The target is a bacterial 2-dehydro-3-deoxyphosphogluconate aldolase/4-hydroxy-2-oxoglutarate aldolase.

Target sequence: MKMEELFKKHKIVAVLRANSVEEAKEKALAVFEGGVHLIEITFTVPDADTVIKELSFLKEKGAIIGAGTVTSVEQCRKAVESGAEFIVSPHLDEEISQFCKEKGVFYMPGVMTPTELVKAMKLGHTILKLFPGEVVGPQFVKAMKGPFPNVKFVPTGGVNLDNVCEWFKAGVLAVGVGSALVKGTPDEVREKAKAFVEKIRGCTE

Starting minibinder: GSSPKLRAVDEILDLYKEYFEVLRQIRARGKRNGESAEDVERRIQTKRRRFWRRVRAVLDRLEAEEARQQ

The predicted pose of the binder on its target:
């Protein structure tokens, strides 16, 4: 199944930050138990590539494990070699774009302006991280629909239970959720994951 | 329906749950007793090595089971 279809199906990406490999894994298990299948291990996590590799057993149960905050080809290579199924950057990076193309791995660059959007399109990317989402806002998505009808957005930054439906009403493909989902105890994270899944189902059906 | 791989994944998930509960207990005790971060980490490392031995045992059994199916 192509990554676009997985984003459309699952609609939410857990954007995971943690201070250790073990904390990252515990939180990843908690979000997955709560129903979030798209799990982005950010390279702000120490040894993020180890986390990606050690979570690979969850793929048998339908987890999709990717890497985020990838800002160099070196980080990208480590992520891909560890089994990352998608790569996310906060910015548009031509070297990472080219590396992912050569490896056949999905790349979602981050943009916040029409110039960056068009540059990403010329490099072949039509599914884009909108970052920081709380600065840009859902109105940007609505405005870009006219000139760029084939571009789809995954906003990240400031997405929470109170505003997630507004994002989907604007026409986003999926959302990336960080602290509003992954902060707290494993039990709290699991319950927040359930709440997000239920909320999104309610506003996209 | 449960395949050998899915059963192994379930076993590994159970091992993780046990392991994280043990780590939580070690850290809570270390806080209560004023233990150094180094002493707490040393106790965690012992449990981490045991955890990985148990995970490897699950994977070895899966590999052996799959080899007999070939």
């Amino acid at each position: 199944m192509k990554m676009e279809e997985l984003f459309k199906k699952h609609k939410i990406v857990a954007v995971l930050r943690a201070n250790s490999v073990e904390e990252a894994k515990e939180k990843a298990l908690a979000v997955f138990e709560g129903g979030v299948h798209l799990i982005e291990i950010t390279f702000t996590v120490p040894d993020a590539d180890t986390v990606i590799k050690e979570l690979s057993f969850l793929k048998e149960k339908g987890a999709i494990i990717g890497a985020g905050t990838v800002t160099s080809v070196e980080q990208c290579r480590k992520a891909v070699e560890s089994g990352a199924e998608f790569i996310v950057s906060p910015h548009l990076d031509e070297e990472i774009s080219q590396f992912c193309k050569e490896k056949g791995v999905f790349y979602m660059p981050g943009v916040m302006t029409p110039t960056e959007l068009v540059k990403a399109m010329k490099l072949g990317h039509t599914i884009l991280k909108l970052f920081p989402g709380e600065v840009v806002g859902p109105q940007f998505v609505k405005a870009m629909k006219g000139p760029f009808p084939n571009v789809k957005f995954v906003p990240t930054g400031g997405v929470n239970l109170d505003n997630v439906c507004e994002w989907f009403k604007a026409g986003v493909l999926a959302v990336g959720v960080g602290s509003a989902l992954v902060k707290g105890t494993p039990d709290e994270v699991r319950e927040k994951a359930k709440a997000f899944v239920e909320k999104i189902r309610g506003c996209t059906e | 329906g449960s395949s050998p791989k899915l059963r192994a994944v379930d076993e590994i998930l159970d091992l993780y749950k046990e392991y994280f509960e043990v780590l939580r207990q070690i850290r809570a005790r270390g806080k209560r007793n004023g233990e150094s971060a180094e002493d707490v980490e040393r106790r965690i490392q012992t449990k981490r090595r045991r955890f990985w031995r148990r995970v490897r045992a699950v994977l070895d059994r899966l590999e052996a089971e799959e080899a007999r199916q070939q």

Every structure and binding outcome here is computed, not measured.

Round 1 makes I12→V and Y16→F in the binder's first helix. I12 rests on target F57, while Y16 lies against target K25, L29 and F57 and hydrogen-bonds to K25. In the model, do these replacements tighten or loosen the complex?

Result: They loosen it greatly, leaving no reliable pose, so the starting design remains the baseline. Losing the tyrosine hydroxyl may matter in this arrangement, though valine also offers F57 less surface.

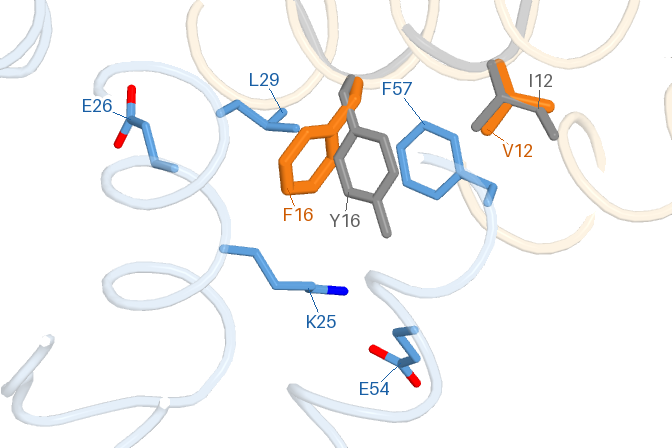
Y16→F and I12→V overlaid on the baseline pose near target K25, L29 and F57, with old side chains gray, new ones orange and target residues blue. Each close-up shows one of several predicted models, with close polar atoms joined by dashes; the text goes by what most predictions agree on, which may be fewer bonds.

Round 2 tries L6→V, K17→R and Y19→K. L6 touches target E60, K17 forms a salt bridge with target E33, and Y19 hydrogen-bonds to target E22. Would we expect weaker binding than the baseline's?

Result: Yes, far weaker binding is expected, with no dependable placement. Arginine keeps the charge, so the shortened leucine or lost tyrosine may be likelier causes.

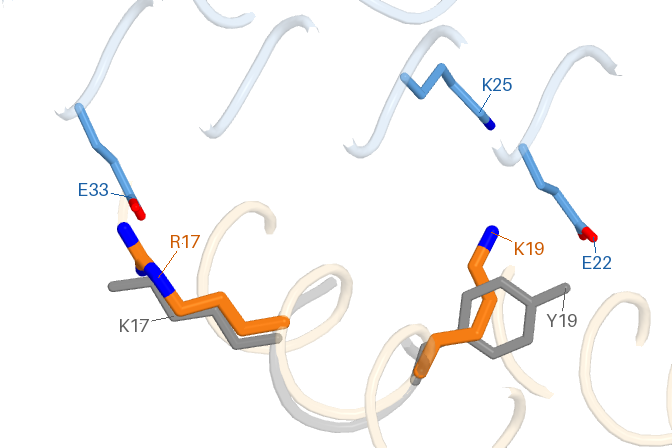
Y19→K and K17→R overlaid on the baseline pose near target E22, K25 and E33.

Round 3 pairs Y19→K, giving up the ring against target E22, with E41→Q, at a second-helix position without steady target contact. Does this hurt or help predicted binding?

Result: It hurts badly, and the model cannot settle on a pose. Since E41 lies outside the interface, suspicion falls on losing Y19 in this setting.

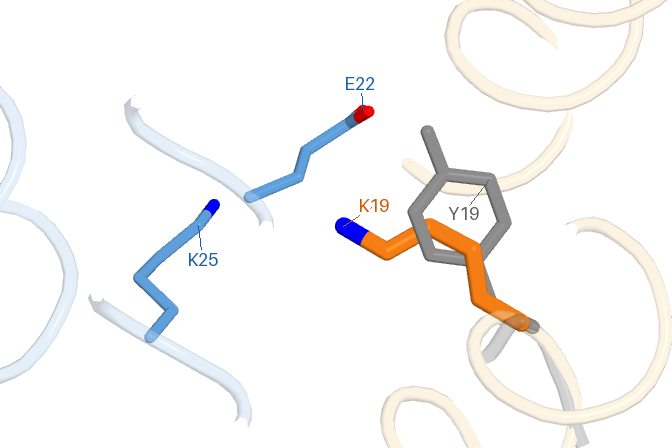
Y19→K overlaid on the baseline pose beside target E22 and K25.

Round 4 combines V9→T, Y16→M and R50→K. V9 sits against target F57, E60 and K61, Y16 spans target K25, L29 and F57, and R50 has no lasting contact. Is predicted binding better, or not?

Result: Not better, but much worse, with no trustworthy pose. Threonine brings a polar group beside F57, and methionine lacks both ring and hydroxyl; either could contribute.

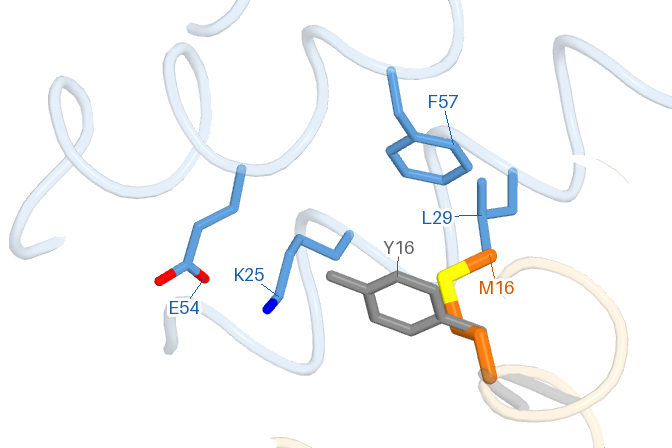
Y16→M overlaid on the baseline pose near target K25, L29 and F57.

Round 5 makes D10→N, L13→Y and W52→F. D10 forms a salt bridge with target K61, L13 nestles among target L29, F57, L58 and K61, and W52 touches target E54. Do these replacements sacrifice modelled binding strength?

Result: Yes, a great deal, and the placement becomes uncertain. Tyrosine may crowd the leucine's site, while asparagine gives up the charge that pairs with K61.

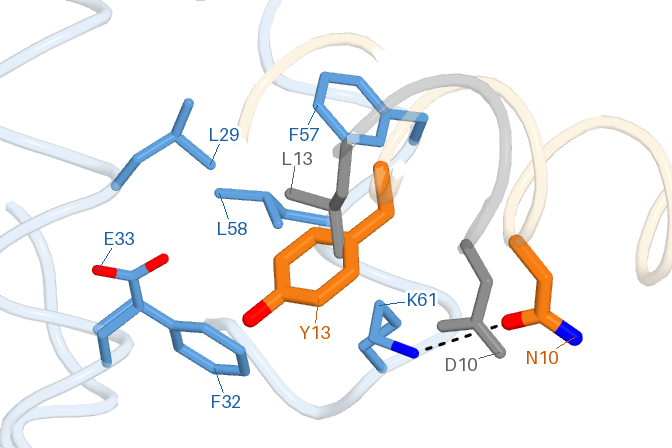
L13→Y and D10→N with target L29, F57, L58 and K61.

Round 6 joins Y16→F and Y19→K, replacing the tyrosines that hydrogen-bond to target K25 and E22, respectively. Is the variant predicted to hold on as well as before?

Result: No, it holds far less well and finds no convincing pose. The starting arrangement may depend on those tyrosines together with their hydrogen bonds.

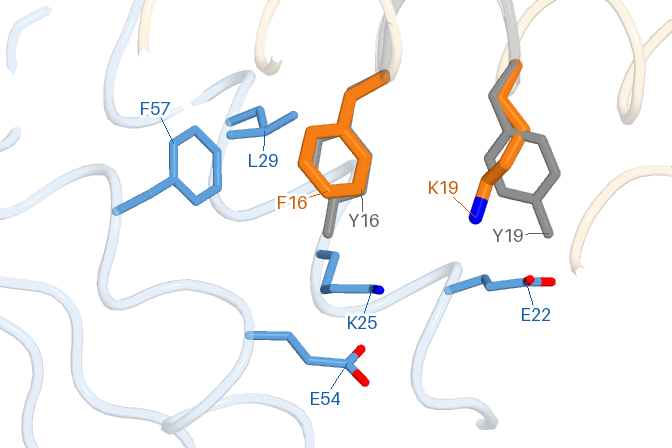
Y16→F and Y19→K overlaid on the baseline pose near target E22, K25, L29 and F57.

Round 7 brings L6→I, L13→Y and L23→I. L6 meets target E60, L13 occupies the patch around target L29, F57 and L58, and L23 only grazes target E22. Does the modelled complex tighten or loosen?

Result: It loosens sharply, with no reliable pose. The other replacements are conservative, so the bulky tyrosine at 13, shared with round 5, is the natural suspect.

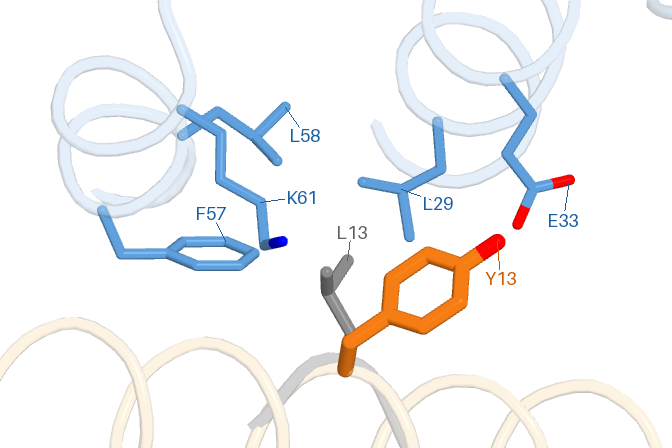
L13→Y overlaid on the baseline pose among target L29, F57, L58 and K61.

Round 8 tries V9→A, Y19→K and F20→Q. V9 contacts target F57, E60 and K61, Y19 bonds to target E22, and F20 lies across target E22, K25 and E26. Should we anticipate weaker binding?

Result: No, better binding is anticipated, and this becomes the baseline. The pose shifts. A9 keeps valine's partners, K19 forms a salt bridge with target E26, and Q20 brushes target E33, D187 and R190. Binder R48 also pairs with E26, and binder F51 meets target L29. Binder Y16 leaves K25 for E33, and binder L13 loses F57.

Y19→K appeared in three losing variants, so its value seems to depend on context. Perhaps shrinking position 9 or removing the ring at 20 allows a pose in which lysine reaches E26.

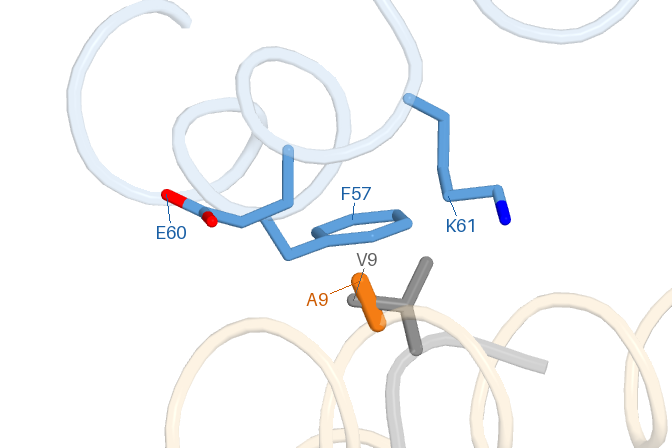
V9→A beside target F57, E60 and K61.

Round 9 makes L6→V and Y16→F on this new baseline. L6 now only skims target E60 and K61, while Y16 rests on target L29 and E33 and hydrogen-bonds to E33. Does the pair hurt or help predicted binding?

Result: It helps, and both replacements carry forward. V6 grazes E60, and F16 lies on L29, A30 and E33. Binder D10, L13 and W52 gain packing against target K61, F32 and E26, respectively. Phenylalanine plausibly suits the nonpolar L29 and A30. Unlike in rounds 1 and 6, the tyrosine had already lost its bond to K25, which may make its hydroxyl dispensable.

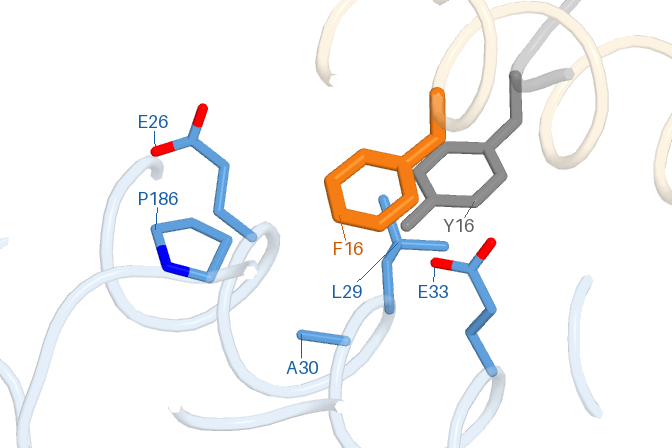
Y16→F near target L29, A30 and E33.

Round 10 tests L13→F and F51→L. L13 fits against target F32, L58 and K61, and F51, in the second helix, covers target L29. Is binding better in the model, or not?

Result: It is far worse, with no credible pose. Every variant with a ring at 13 has fared badly, suggesting limited room, although the smaller residue at 51 may also uncover L29.

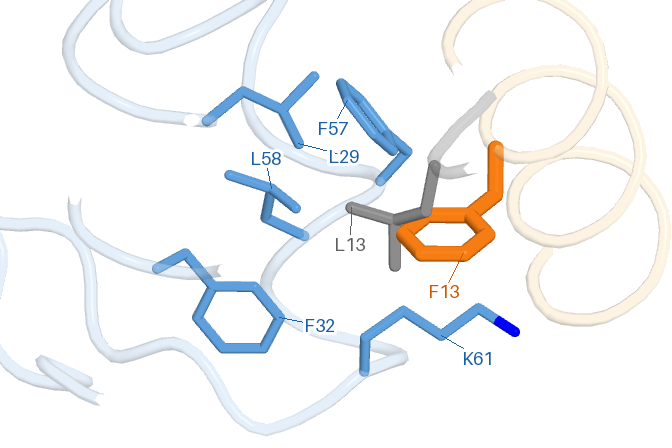
L13→F among target F32, L58 and K61.

Round 11 combines I12→V, V22→I and L62→G. I12 leans on target F57, while binder V22 and L62 make no steady target contact. Is predicted strength sacrificed?

Result: No, it improves, and all three enter the baseline. V12 still touches F57, and I22 and G62 stay outside the interface. The contacts do not explain the gain, but valine at 12, part of the loss in round 1, is evidently tolerated here.

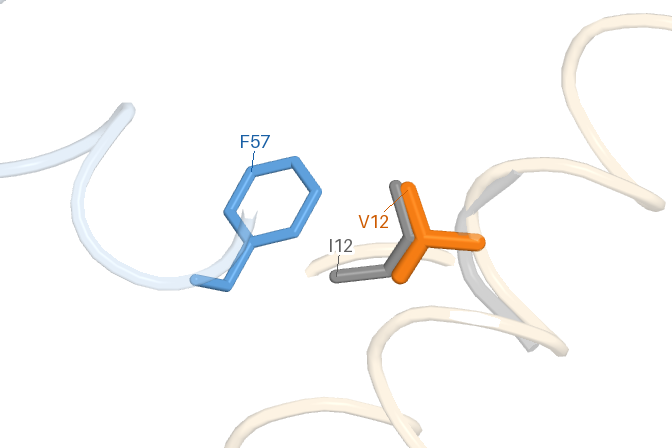
I12→V against target F57.

Round 12 makes F16→P, R24→Y and R48→L. F16 now covers target E26, L29 and A30. R24 forms a salt bridge with target D187, close to the like-charged target R190, and R48 pairs with target E26. Does the modelled binder hold on as well as before?

Result: No, much less well, and its placement is unreliable. Proline probably disrupts the first helix, and the other replacements remove the charges behind both salt bridges.

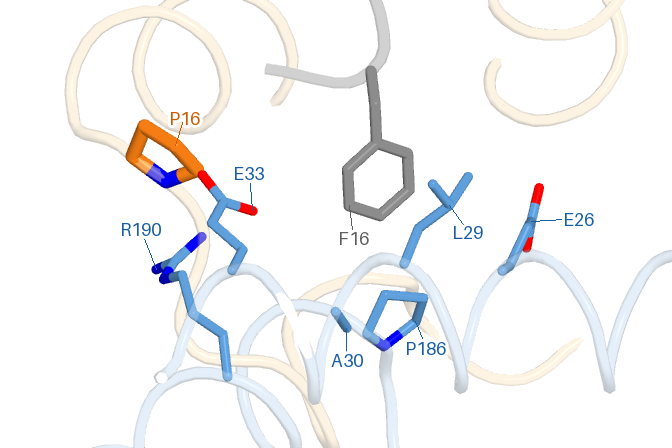
F16→P overlaid on the baseline pose near target E26, L29 and A30.

Round 13 tries F16→M, Q20→M and R48→K. F16 sits on target E26, L29 and A30, Q20 now hydrogen-bonds to target D187, and R48 bridges to target E26. Does the computed complex tighten or loosen?

Result: It loosens greatly, although a pose is still predicted. M16 reaches only L29. M20 touches target P186, D187 and R190 without the hydrogen bond, and binder R24 stops packing against D187. K48 keeps the salt bridge, so the lost ring and amide seem likelier explanations.

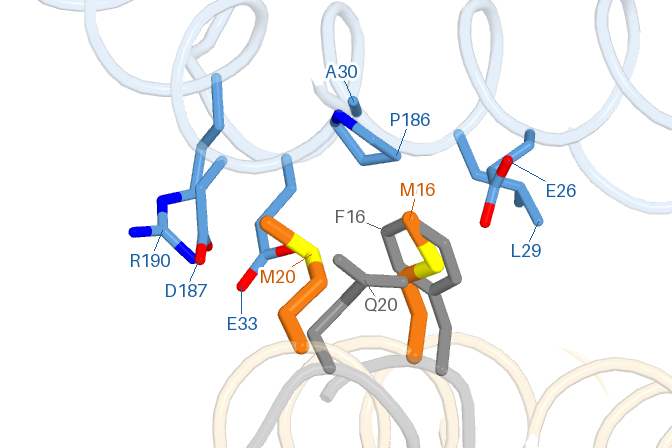
F16→M and Q20→M near target E26, L29, A30, P186, D187 and R190.

Round 14 makes R48→Y and L59→Q in the second helix. R48 pairs with target E26, and L59 rests against target F57. Would we expect weaker binding?

Result: Yes, far weaker, with no settled pose. Tyrosine cannot supply the positive charge, and polar glutamine is probably a poorer neighbour for F57.

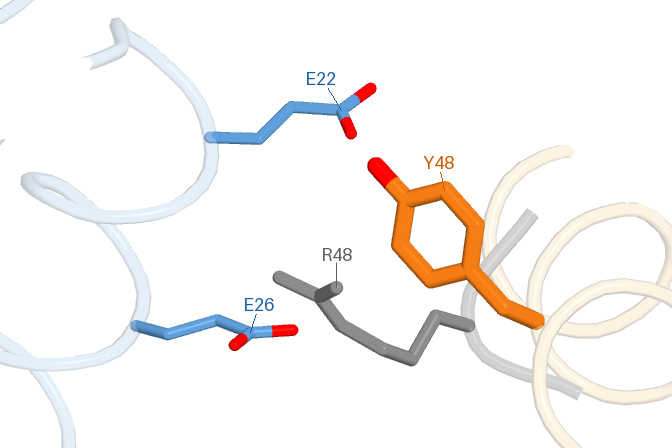
R48→Y overlaid on the baseline pose near target E22 and E26.

Round 15 combines D10→N, F16→D and F51→I. D10 forms a salt bridge with target K61, F16 covers target E26, L29 and A30, and F51 also meets L29. Does this hurt or help predicted binding?

Result: It hurts severely, leaving no dependable pose. Aspartate would put negative charge on a nonpolar patch flanked by glutamates, though the lost salt bridge and smaller residue at 51 may share the blame.

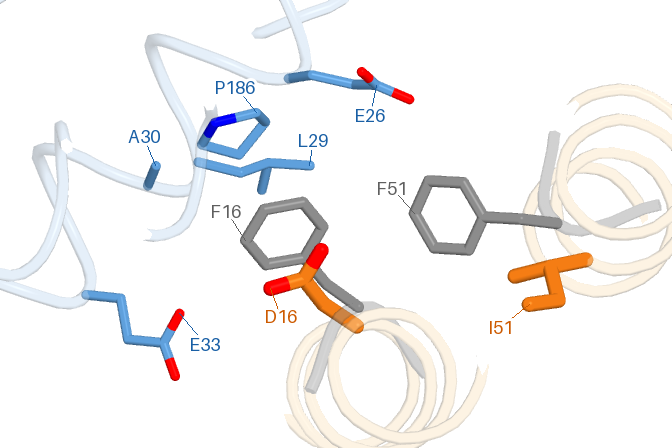
F16→D and F51→I overlaid on the baseline pose near target E26, L29, A30 and E33.

Round 16 tests V6→Y, Q20→E and W52→Y. V6 lightly touches target E60 and K61, Q20 hydrogen-bonds to target D187, and W52 spreads over target E22, K25 and E26. Is predicted binding better, or not?

Result: It is much worse, with no reliable pose. Glutamate may repel D187, while tyrosine offers less surface than tryptophan at 52 and adds bulk at 6.

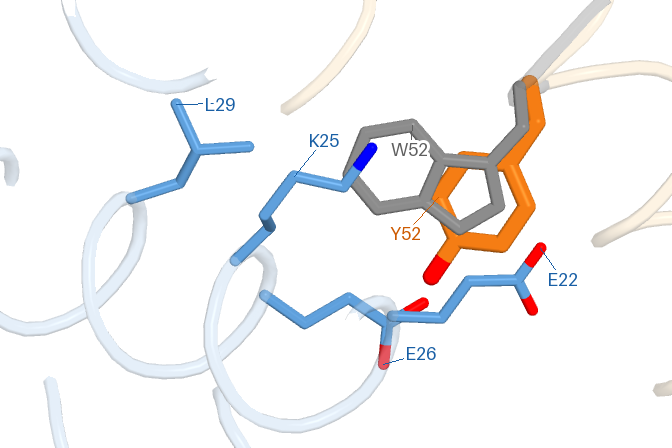
W52→Y overlaid on the baseline pose near target E22, K25 and E26.

The best design is the round 11 baseline, which has a confidently modelled interface and is predicted to bind far better than the start. It carries L6→V, V9→A, I12→V, Y16→F, Y19→K, F20→Q, V22→I and L62→G.

Final sequence: GSSPKVRAADEVLDLFKEKQEILRQIRARGKRNGESAEDVERRIQTKRRRFWRRVRAVLDRGEAEEARQQ

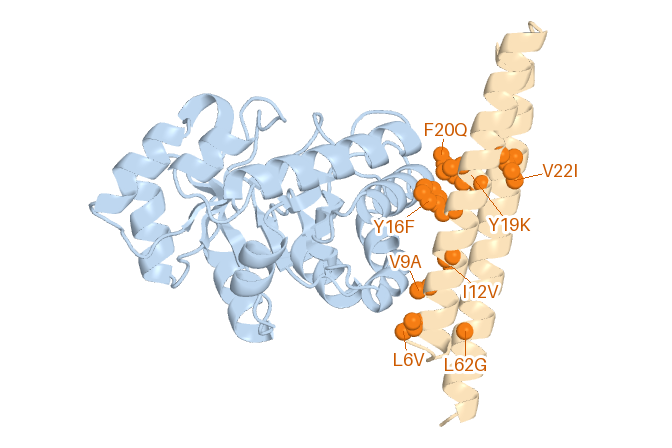
The final complex, with the target pale blue, the binder pale orange and side chains that differ from the start as orange spheres.

What, then, does this target want? The predictions favor a nonpolar core of contacts: binder F16 and F51 over target L29, with F16 also covering A30; binder L13 against target F32 and L58; and binder A9, V12 and L59 around target F57. Nearby, the broad ring of binder W52 covers target E22, K25 and E26.

Around this core they favor complementary polar groups: positive side chains at binder 19 and 48 for target E26, an acid at binder 10 for target K61, and glutamine at 20 with arginine at 24 for target D187. They argue against rings at 13, against methionine, proline or aspartate at 16, against methionine or glutamate at 20, and against removing the salt bridges. Because every replacement was tested alongside others, these preferences are inferences, and they belong to the shifted pose: several of the retained replacements first appeared in variants predicted to bind far worse.